The antibody covered a highly charged patch on a bacterial phosphoribosyltransferase family protein, formed by two helical stretches and the loops beside them.

Target sequence: MYLNGVEPGDRVVIVDDLISTGGTLIGLVEAVRRAGAHVEQIVCVAEKADYAGVERVRDATGLDVTTLVRVSVAGDMSRVLDVNY

Starting antibody Fv: VH: QVQLVQSGAEVKKPGASVKVSCKASGYTFTNGAMHWVRQAPGQGLEWMGRITGKSGTTKYAPRLQDRVTMTRDTSTSTVYMELSSLRSEDTAVYYCARLSPYTDRWYWGQGTTVTVSS VL: DVVMTQSPLSLPVTLGQPASISCKSSQSLLLEDDLNLLHWFQQRPGQSPRRLIYKASNRLSGVPDRFSGSGSGTDFTLKISRVEAEDVGVYYCMQTFYIPYTFGQGTRLEIK

This is the structural model for those sequences.
């Protein structure tokens, strides 16, 4: 993975719209760390709580994911679990 | 540096409860989660559950969920694990552990020996 | 629960020779792409465990390069290219894909 503009010693905030399984964020944190930088915070607008992505990111990176909205999706239905804004 | 210091050894009778503490330093306590893992004498490792620092939410291993309670005190940066209705098979070393938010390293407490005997 | 099966459970090795430890998972631990939520821990006699390898193949800083991890999905291997006296201990694989997190039974490495 290539990180344009990230230099050793940088302090990085990762912002994304959605977290589901957490795989993309785990990979991105690893890439930032391999570049010699530090991840200060991860913020996502929404979390698909059914996929346990926040848990996986925590256990793979040591970092919490701050989410504004947590949702549960069952079939073609969505249910808001939490709102944090 | 992340440092986890646990309370001392305990001897308990069957049917009693034990509460083990784990005091954390060297990181923002409300970041991430504290895990508890135990190891019976001569045996492998068993994950018991975890508690998040910020909200105090818990996940427990289903095998223990009726007997284990984890709490935290943010003012003292301390996590507690309480195991009730103790049995002889609960004799083990109990570890608190967490993943560093700065590195990929897990930090472990020194362990707390709990002995359950009649 | 995801069952983690290690083999061998006892591994006597001559100093300087290679060692290999297998870990098999009852369910796939591959999340996305090449991201396997499988980790290797070492527990030296009388000590707390420490992590050697994370996400199947990533060696932590300070872990000697004679340690390597490989595998994907359900089959994983920890290798030590040339065993040294300090490598004595018990090695565990651990999965963090499914709650409850689970460990293998452990592989006891000894110098013969």
């Amino acid at each position: 993975m290539y990180l344009n503009g990230v230099e050793p010693g940088d302090r990085v905030v990762i912002v994304d719209d959605l977290i589901s399984t957490g795989g993309t964020l785990i990979g991105l944190v690893e890439a930032v760390r391999r570049a010699g930088a530090h991840v200060e915070q991860i913020v996502c607008v929404a979390e698909k709580a059914d996929y346990a992505g926040v848990e996986r990111v925590r256990d793979a990176t040591g970092l919490d994911v701050t989410t504004l909205v947590r949702v549960s999706v069952a079939g073609d239905m969505s249910r808001v679990l939490d709102v944090n804004y | 540096q992340v440092q986890l210091v646990q309370s001392g050894a305990e001897v308990k009778k069957p049917g009693a409860s034990v509460k083990v503490s784990c005091k954390a330093s060297g990181y923002t306590f409300t970041n991430g989660a504290m895990h508890w893992v135990r190891q019976a004498p001569g045996q492998g490792l068993e994950w018991m559950g975890r508690i998040t620092g910020k909200s105090g939410t818990t996940k427990y291993a289903p095998r223990l969920q009726d007997r284990v309670t984890m709490t935290r005190d943010t003012s003292t940066s301390t996590v507690y694990m309480e195991l009730s209705s103790l049995r002889s098979e609960d004799t083990a070393v109990y570890y608190c552990a967490r993943l560093s938010p700065y590195t990929d390293r897990w930090y472990w407490g020194q362990g707390t020996t709990v002995t359950v005997s009649s | 629960d995801v069952v983690m099966t290690q083999s061998p459970l006892s591994l006597p090795v001559t100093l300087g020779q290679p060692a290999s430890i297998s870990c098999k998972s009852s369910q796939s631990l591959l999340l996305e792409d090449d991201l396997n939520l499988l980790h290797w821990f070492q527990q030296r006699p009388g000590q707390s465990p420490r992590r050697l390898i994370y996400k199947a193949s990533n060696r932590l800083s300070g872990v000697p390069d004679r340690f390597s991890g490989s595998g994907s999905g359900t089959d994983f291997t920890l290798k030590i290219s040339r065993v040294e006296a300090e490598d004595v201990g018990v090695y565990y694989c651990m999965q963090t894909f499914y709650i409850p997190y689970t460990f293998g039974q452990g592989t006891r490495l000894e110098i013969k």

Every structure and outcome described here came from computation, not from measurement. Numbering is sequential along each chain rather than by an antibody scheme.

At the start, the light chain lay across target residues T21 to E30 and reached E55, R56 and D59. The heavy chain covered much of the target from E55 to D64 and also reached R33. Each round introduced substitutions into the best design so far, called the template, and was judged against it.

Round 1 tested heavy-chain S100T, which underperformed in silico. This CDR-H3 serine had only grazed target T61 and G62, and the variant could not be placed reliably on the target. Threonine keeps the hydroxyl but adds a methyl branch near the backbone, which may have crowded the loop.

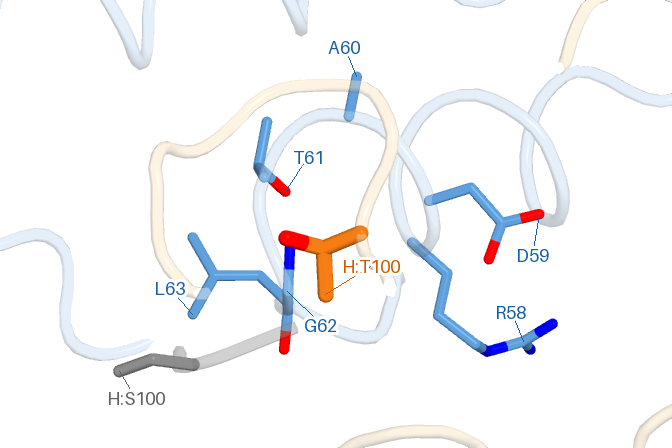
Heavy-chain S100T is overlaid on the template near target T61 and G62, with the old side chain gray, the new one orange and target residues blue. Dashes in these pictures mark polar contacts in a single prediction; a bond that most other predictions lack is treated as absent in the text.

In round 2, heavy-chain A33L was predicted to bind worse. The CDR-H1 alanine had rested against target R58. No dependable model of the leucine complex emerged, but a space suited to a methyl group may have been too shallow for a larger, branched side chain.

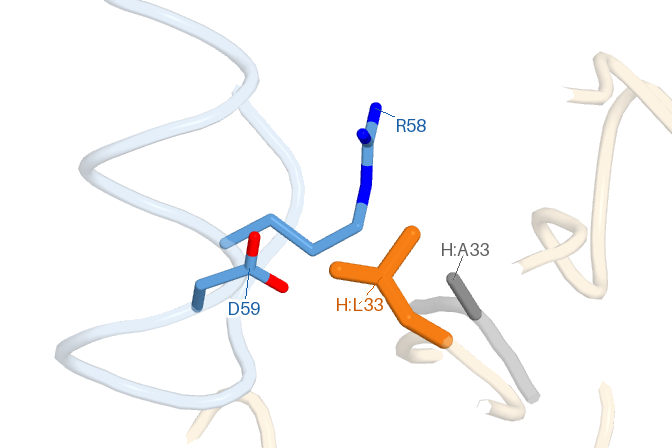
Heavy-chain A33L is overlaid on the template beside target R58 and D59.

Round 3 combined heavy-chain L99N/S100K with light-chain K55D and was predicted to be severely damaging. Heavy-chain L99 had lain along target D59 to G62, while light-chain K55, in CDR-L2, had touched target I26 and formed a salt bridge with E30. The variant's binding mode was uncertain. Losing a nonpolar surface and pointing an acid toward E30 were both plausible costs, though no substitution could be blamed individually.

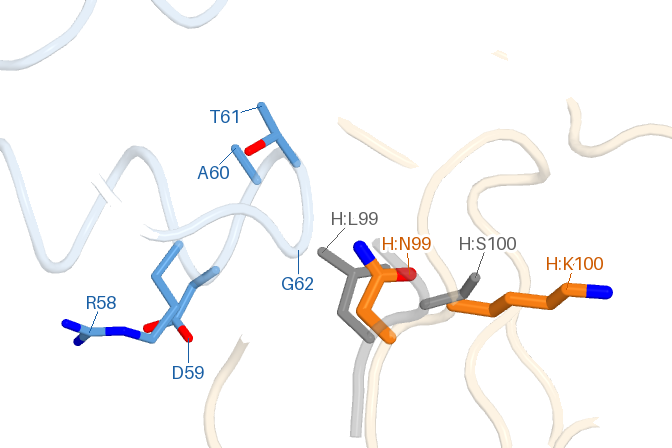
Heavy-chain L99N/S100K is superimposed on the template along target R58 to G62.

Heavy-chain P101E, in round 4, was far inferior by the score. The CDR-H3 proline had made a backbone hydrogen bond to target R33. Glutamate could in principle keep that bond and even attract the arginine, yet it gave no reliable complex. Its long, charged side chain may have fitted poorly beside target T61 to L63.

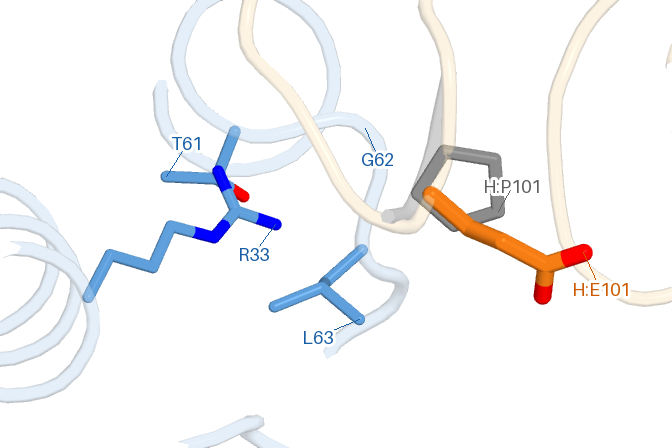
Heavy-chain P101E is overlaid on the template near target R33, G62 and L63.

Round 5 introduced heavy-chain G32R, which was predicted to destabilize the complex. The CDR-H1 glycine had hydrogen-bonded through its backbone to target D64. Arginine might seem a natural partner for that acid, but its placement remained unresolved. The close backbone approach probably left little room for a large side chain.

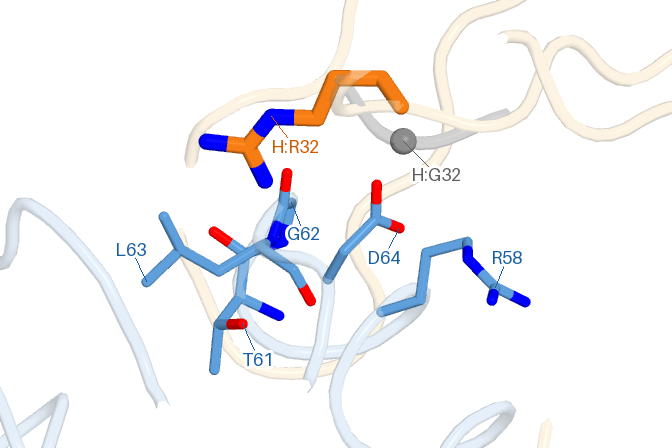
Heavy-chain G32R is superimposed on the template near target G62 to D64.

With heavy-chain R50Q, round 6 underperformed in silico. This CDR-H2 arginine had formed a salt bridge with target E55 while sitting near the like charge of target R58. Neutral glutamine would remove both the attraction and the repulsion. Its contacts could not be established, but the result suggested that the salt bridge was worth the repulsion.

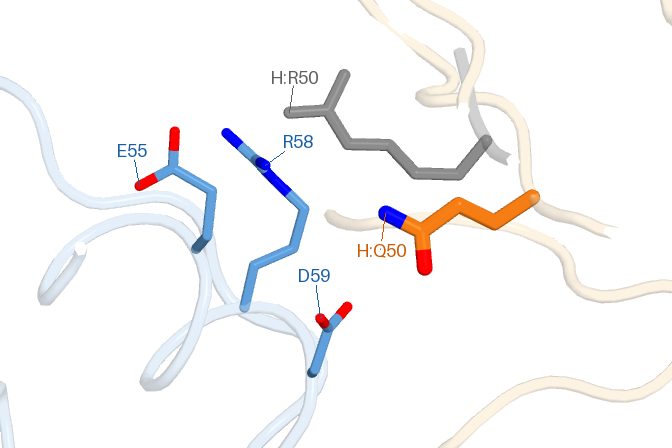
Heavy-chain R50Q is shown with target E55, R58 and D59.

Round 7 combined heavy-chain S55D/D104N with light-chain Y101K and was predicted to be strongly advantageous. In CDR-L3, tyrosine had hydrogen-bonded to target E55 and D59. Lysine formed salt bridges with both and still lay against D59. These acids sit about a helical turn apart, so a flexible, positively charged side chain can reach them together.

Heavy-chain position 55, in CDR-H2, made no consistent contact before or after. Heavy-chain D104N, in CDR-H3, gave up a salt bridge with target R33 and only brushed E30, R33 and A60. Elsewhere, light-chain Y54 gained a hydrogen bond to target E30, and heavy-chain H35 lost its bond to target D59. The lysine offered the clearest explanation, although this round did not isolate it. All three substitutions entered the template.

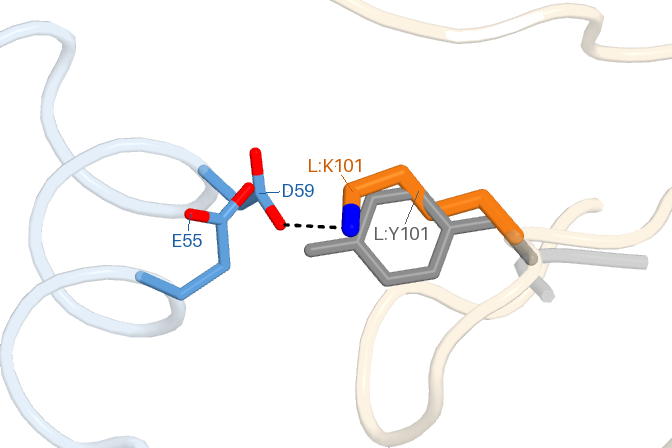
Light-chain Y101K is shown with target E55 and D59.

In round 8, heavy-chain K54Y/R98Y/S100Q was predicted to bind much worse. The original residues had made only glancing contacts: the CDR-H2 lysine with target T66, the CDR-H3 arginine with G62, and the serine with R33, T61 and G62. Such light contacts did not explain so large a decline, and the variant gave no trustworthy structure to inspect.

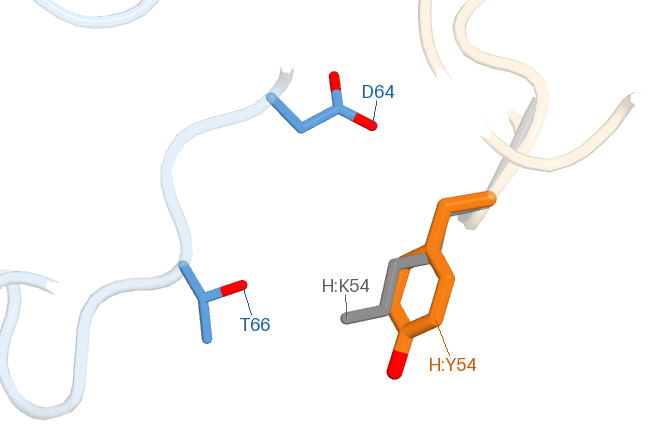
Heavy-chain K54Y is overlaid on the template near target D64 and T66.

Round 9 tested heavy-chain N31T, which outperformed the template in silico. The CDR-H1 asparagine had skimmed target G62 and D64, and threonine skimmed only D64. The larger changes were in CDR-H3, where heavy-chain P101 settled against target G62, heavy-chain Y102 met target H38, and heavy-chain N104 gained a hydrogen bond to target R33. Heavy-chain L99 lost its contact with target A60. The benefit therefore seemed indirect, perhaps a small shift in how the neighbouring loop sat. The substitution was carried forward.

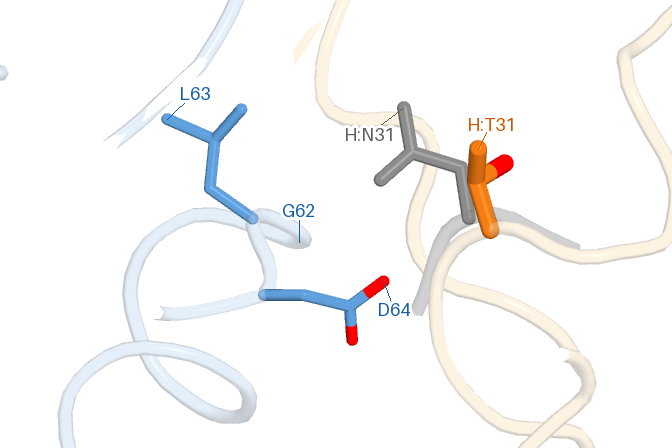
Heavy-chain N31T is shown beside target G62, L63 and D64.

Round 10 joined heavy-chain Y102Q to light-chain L37W/K55Y and was predicted to destabilize the complex greatly. It replaced the tyrosine lying on target H38, the CDR-L1 leucine against target R56 and the lysine paired with target E30. With no convincing model of the variant, the lost charge, the lost ring and the bulk of tryptophan all remained possible causes.

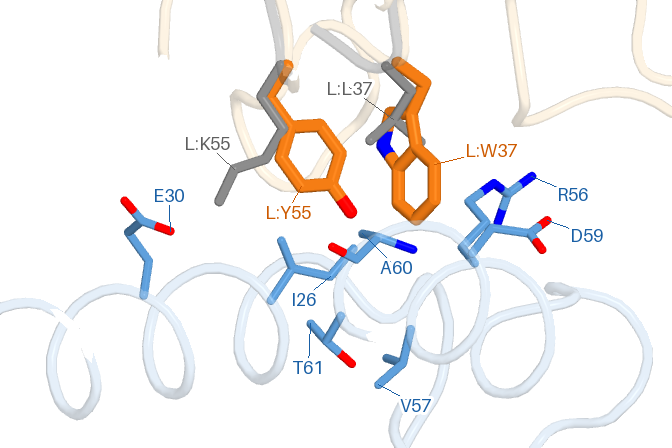
Light-chain L37W/K55Y is superimposed on the template near target I26, E30 and R56.

Heavy-chain R50H with light-chain L31Q/N58Y, in round 11, was markedly inferior by the score. The arginine had paired with target E55, the CDR-L1 leucine had nestled among target T21, G23 and R56, and the CDR-L2 asparagine had hydrogen-bonded to target R34. The new contacts were uncertain. Histidine is shorter than arginine and mostly neutral, so the loss inferred in round 6 may have recurred, possibly compounded by the light-chain changes.

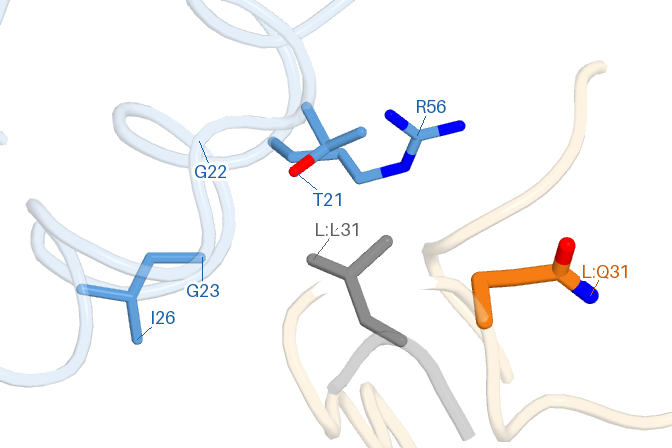
Light-chain L31Q is overlaid on the template near target T21, G23 and R56.

Round 12 brought together heavy-chain G32Y/Y102A and light-chain L31E, and it underperformed heavily in silico. The glycine had bonded to target D64, the tyrosine had covered H38, and the leucine had contacted T21, G23 and R56. The variant found no well-defined position on the target. All three sites had featured in earlier losses, but only the glycine had been tested alone, and bulk there was again a likely liability.

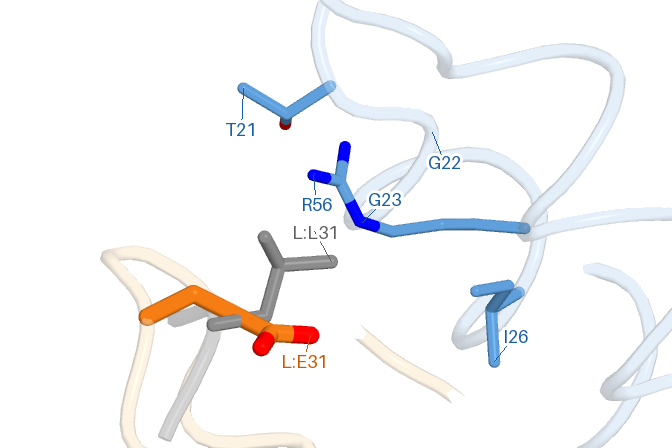
Light-chain L31E is superimposed on the template near target T21, G23 and R56.

In round 13, the reversion light-chain K101Y was predicted to bind far worse. It removed the lysine that bridged target E55 and D59, and the resulting complex could not be modelled with confidence. Because it changed just one residue, this round showed that the template strongly preferred lysine to tyrosine here, supporting the reading of round 7. A rigid, neutral ring apparently suited the acidic pair less well.

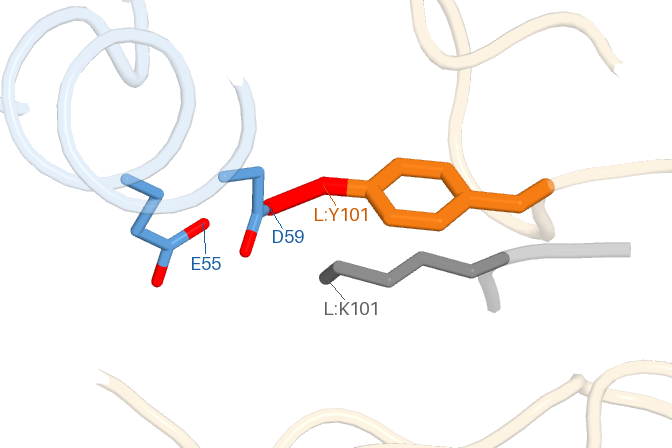
Light-chain K101Y is shown with target E55 and D59.

Light-chain L37I, in round 14, was predicted to be highly damaging. Leucine had pressed against target R56, whereas isoleucine scarcely reached it. Light-chain F97 also lost its packing against R56, as did light-chain Y54 against target E30, although light-chain K55 gained contact with target I26. The two isomers differ only in where they branch, so shape, rather than hydrophobicity alone, appeared to matter here.

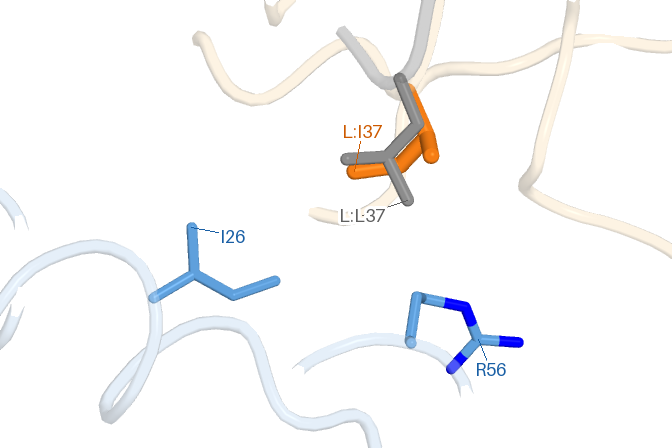
Light-chain L37I is shown with target I26 and R56.

Round 15 paired heavy-chain S100G with light-chain F97Y/K101P and was inferior by the score. The glycine, like the serine, touched the target only lightly. In CDR-L3, phenylalanine had lain against target R56 and made a backbone hydrogen bond to it, but tyrosine merely grazed it. Proline lost the salt bridges to target E55 and D59 and made no lasting contact.

The heavy chain also shifted, gaining hydrogen bonds to target R33 and G62 and packing against A60, while losing packing at E55, G62 and L63. The loss of contact at light-chain position 101 was a plausible cause of the decline, but it was not isolated.

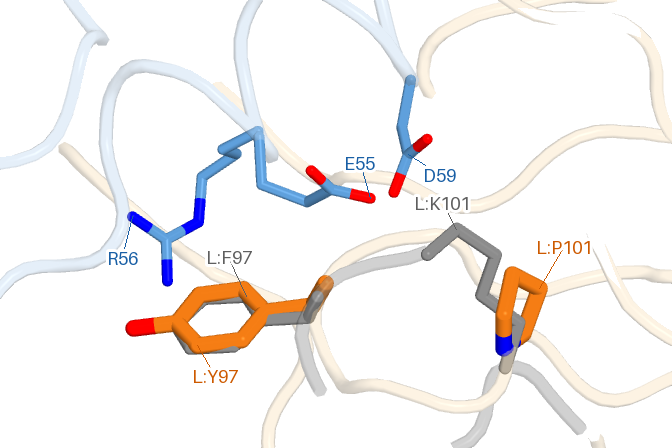
Light-chain F97Y/K101P is shown with target E55, R56 and D59.

Round 16 paired heavy-chain P101T with light-chain F97Y/K101L and was predicted to be tolerated, about level with the template. Threonine kept the backbone hydrogen bond to target R33 and the contact with L63, though not with G62. This time tyrosine preserved the interactions with target R56, suggesting that its hydroxyl alone had not caused their loss in round 15.

Leucine gave up the lysine's salt bridges but still lay against target D59. Heavy-chain R50 gained a salt bridge to D59 and packing against target R58 and D59, which may have compensated, while light-chain L31 lost contact with target T21. The template remained unchanged.

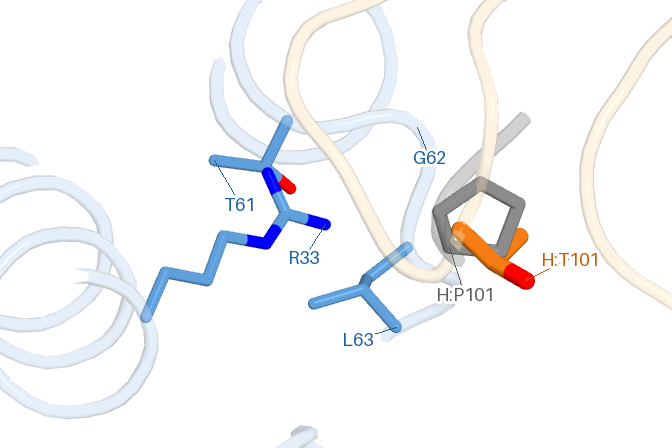
Heavy-chain P101T is shown with target R33, G62 and L63.

The best design was the template from round 9, carrying heavy-chain N31T/S55D/D104N and light-chain Y101K. It was far superior to the starting antibody by the score, although its interface was predicted with only moderate confidence.

Final antibody Fv: VH: QVQLVQSGAEVKKPGASVKVSCKASGYTFTTGAMHWVRQAPGQGLEWMGRITGKDGTTKYAPRLQDRVTMTRDTSTSTVYMELSSLRSEDTAVYYCARLSPYTNRWYWGQGTTVTVSS VL: DVVMTQSPLSLPVTLGQPASISCKSSQSLLLEDDLNLLHWFQQRPGQSPRRLIYKASNRLSGVPDRFSGSGSGTDFTLKISRVEAEDVGVYYCMQTFYIPKTFGQGTRLEIK

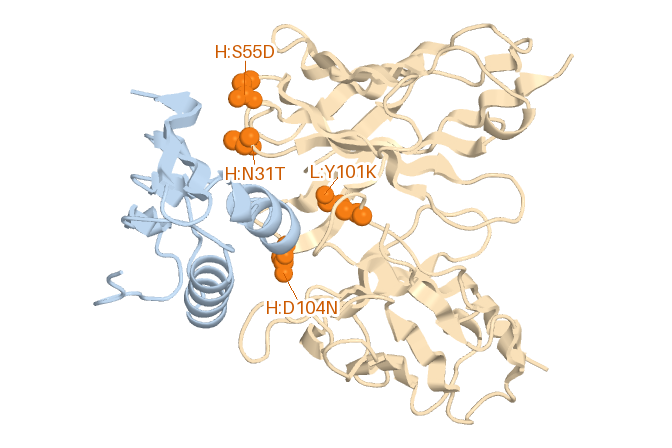
The final complex is shown with the target pale blue, the antibody pale orange and the side chains changed from the start as orange spheres.

Overall, the predictions favored positive charge facing the target's acids: light-chain K101 at E55 and D59, heavy-chain R50 at E55 and, on less direct evidence, light-chain K55 at E30. Leucine at light-chain position 101 was tolerated in a combination where D59 found another charged partner. Around target R56, the models favored closely fitted nonpolar side chains, most clearly light-chain L37, supported by light-chain L31 and an aromatic ring at light-chain position 97.

Along target R58 to D64, they favored compact residues, namely heavy-chain T31, G32, A33, S100 and P101, with heavy-chain L99 providing nonpolar cover. Target R33 could be met by hydrogen bonds without a salt bridge. The predictions argued against bulk at heavy-chain positions 32 and 33, glutamate at heavy-chain 101, loss of the heavy-chain arginine at 50, tyrosine at light-chain 101, and even the seemingly conservative isoleucine at light-chain 37.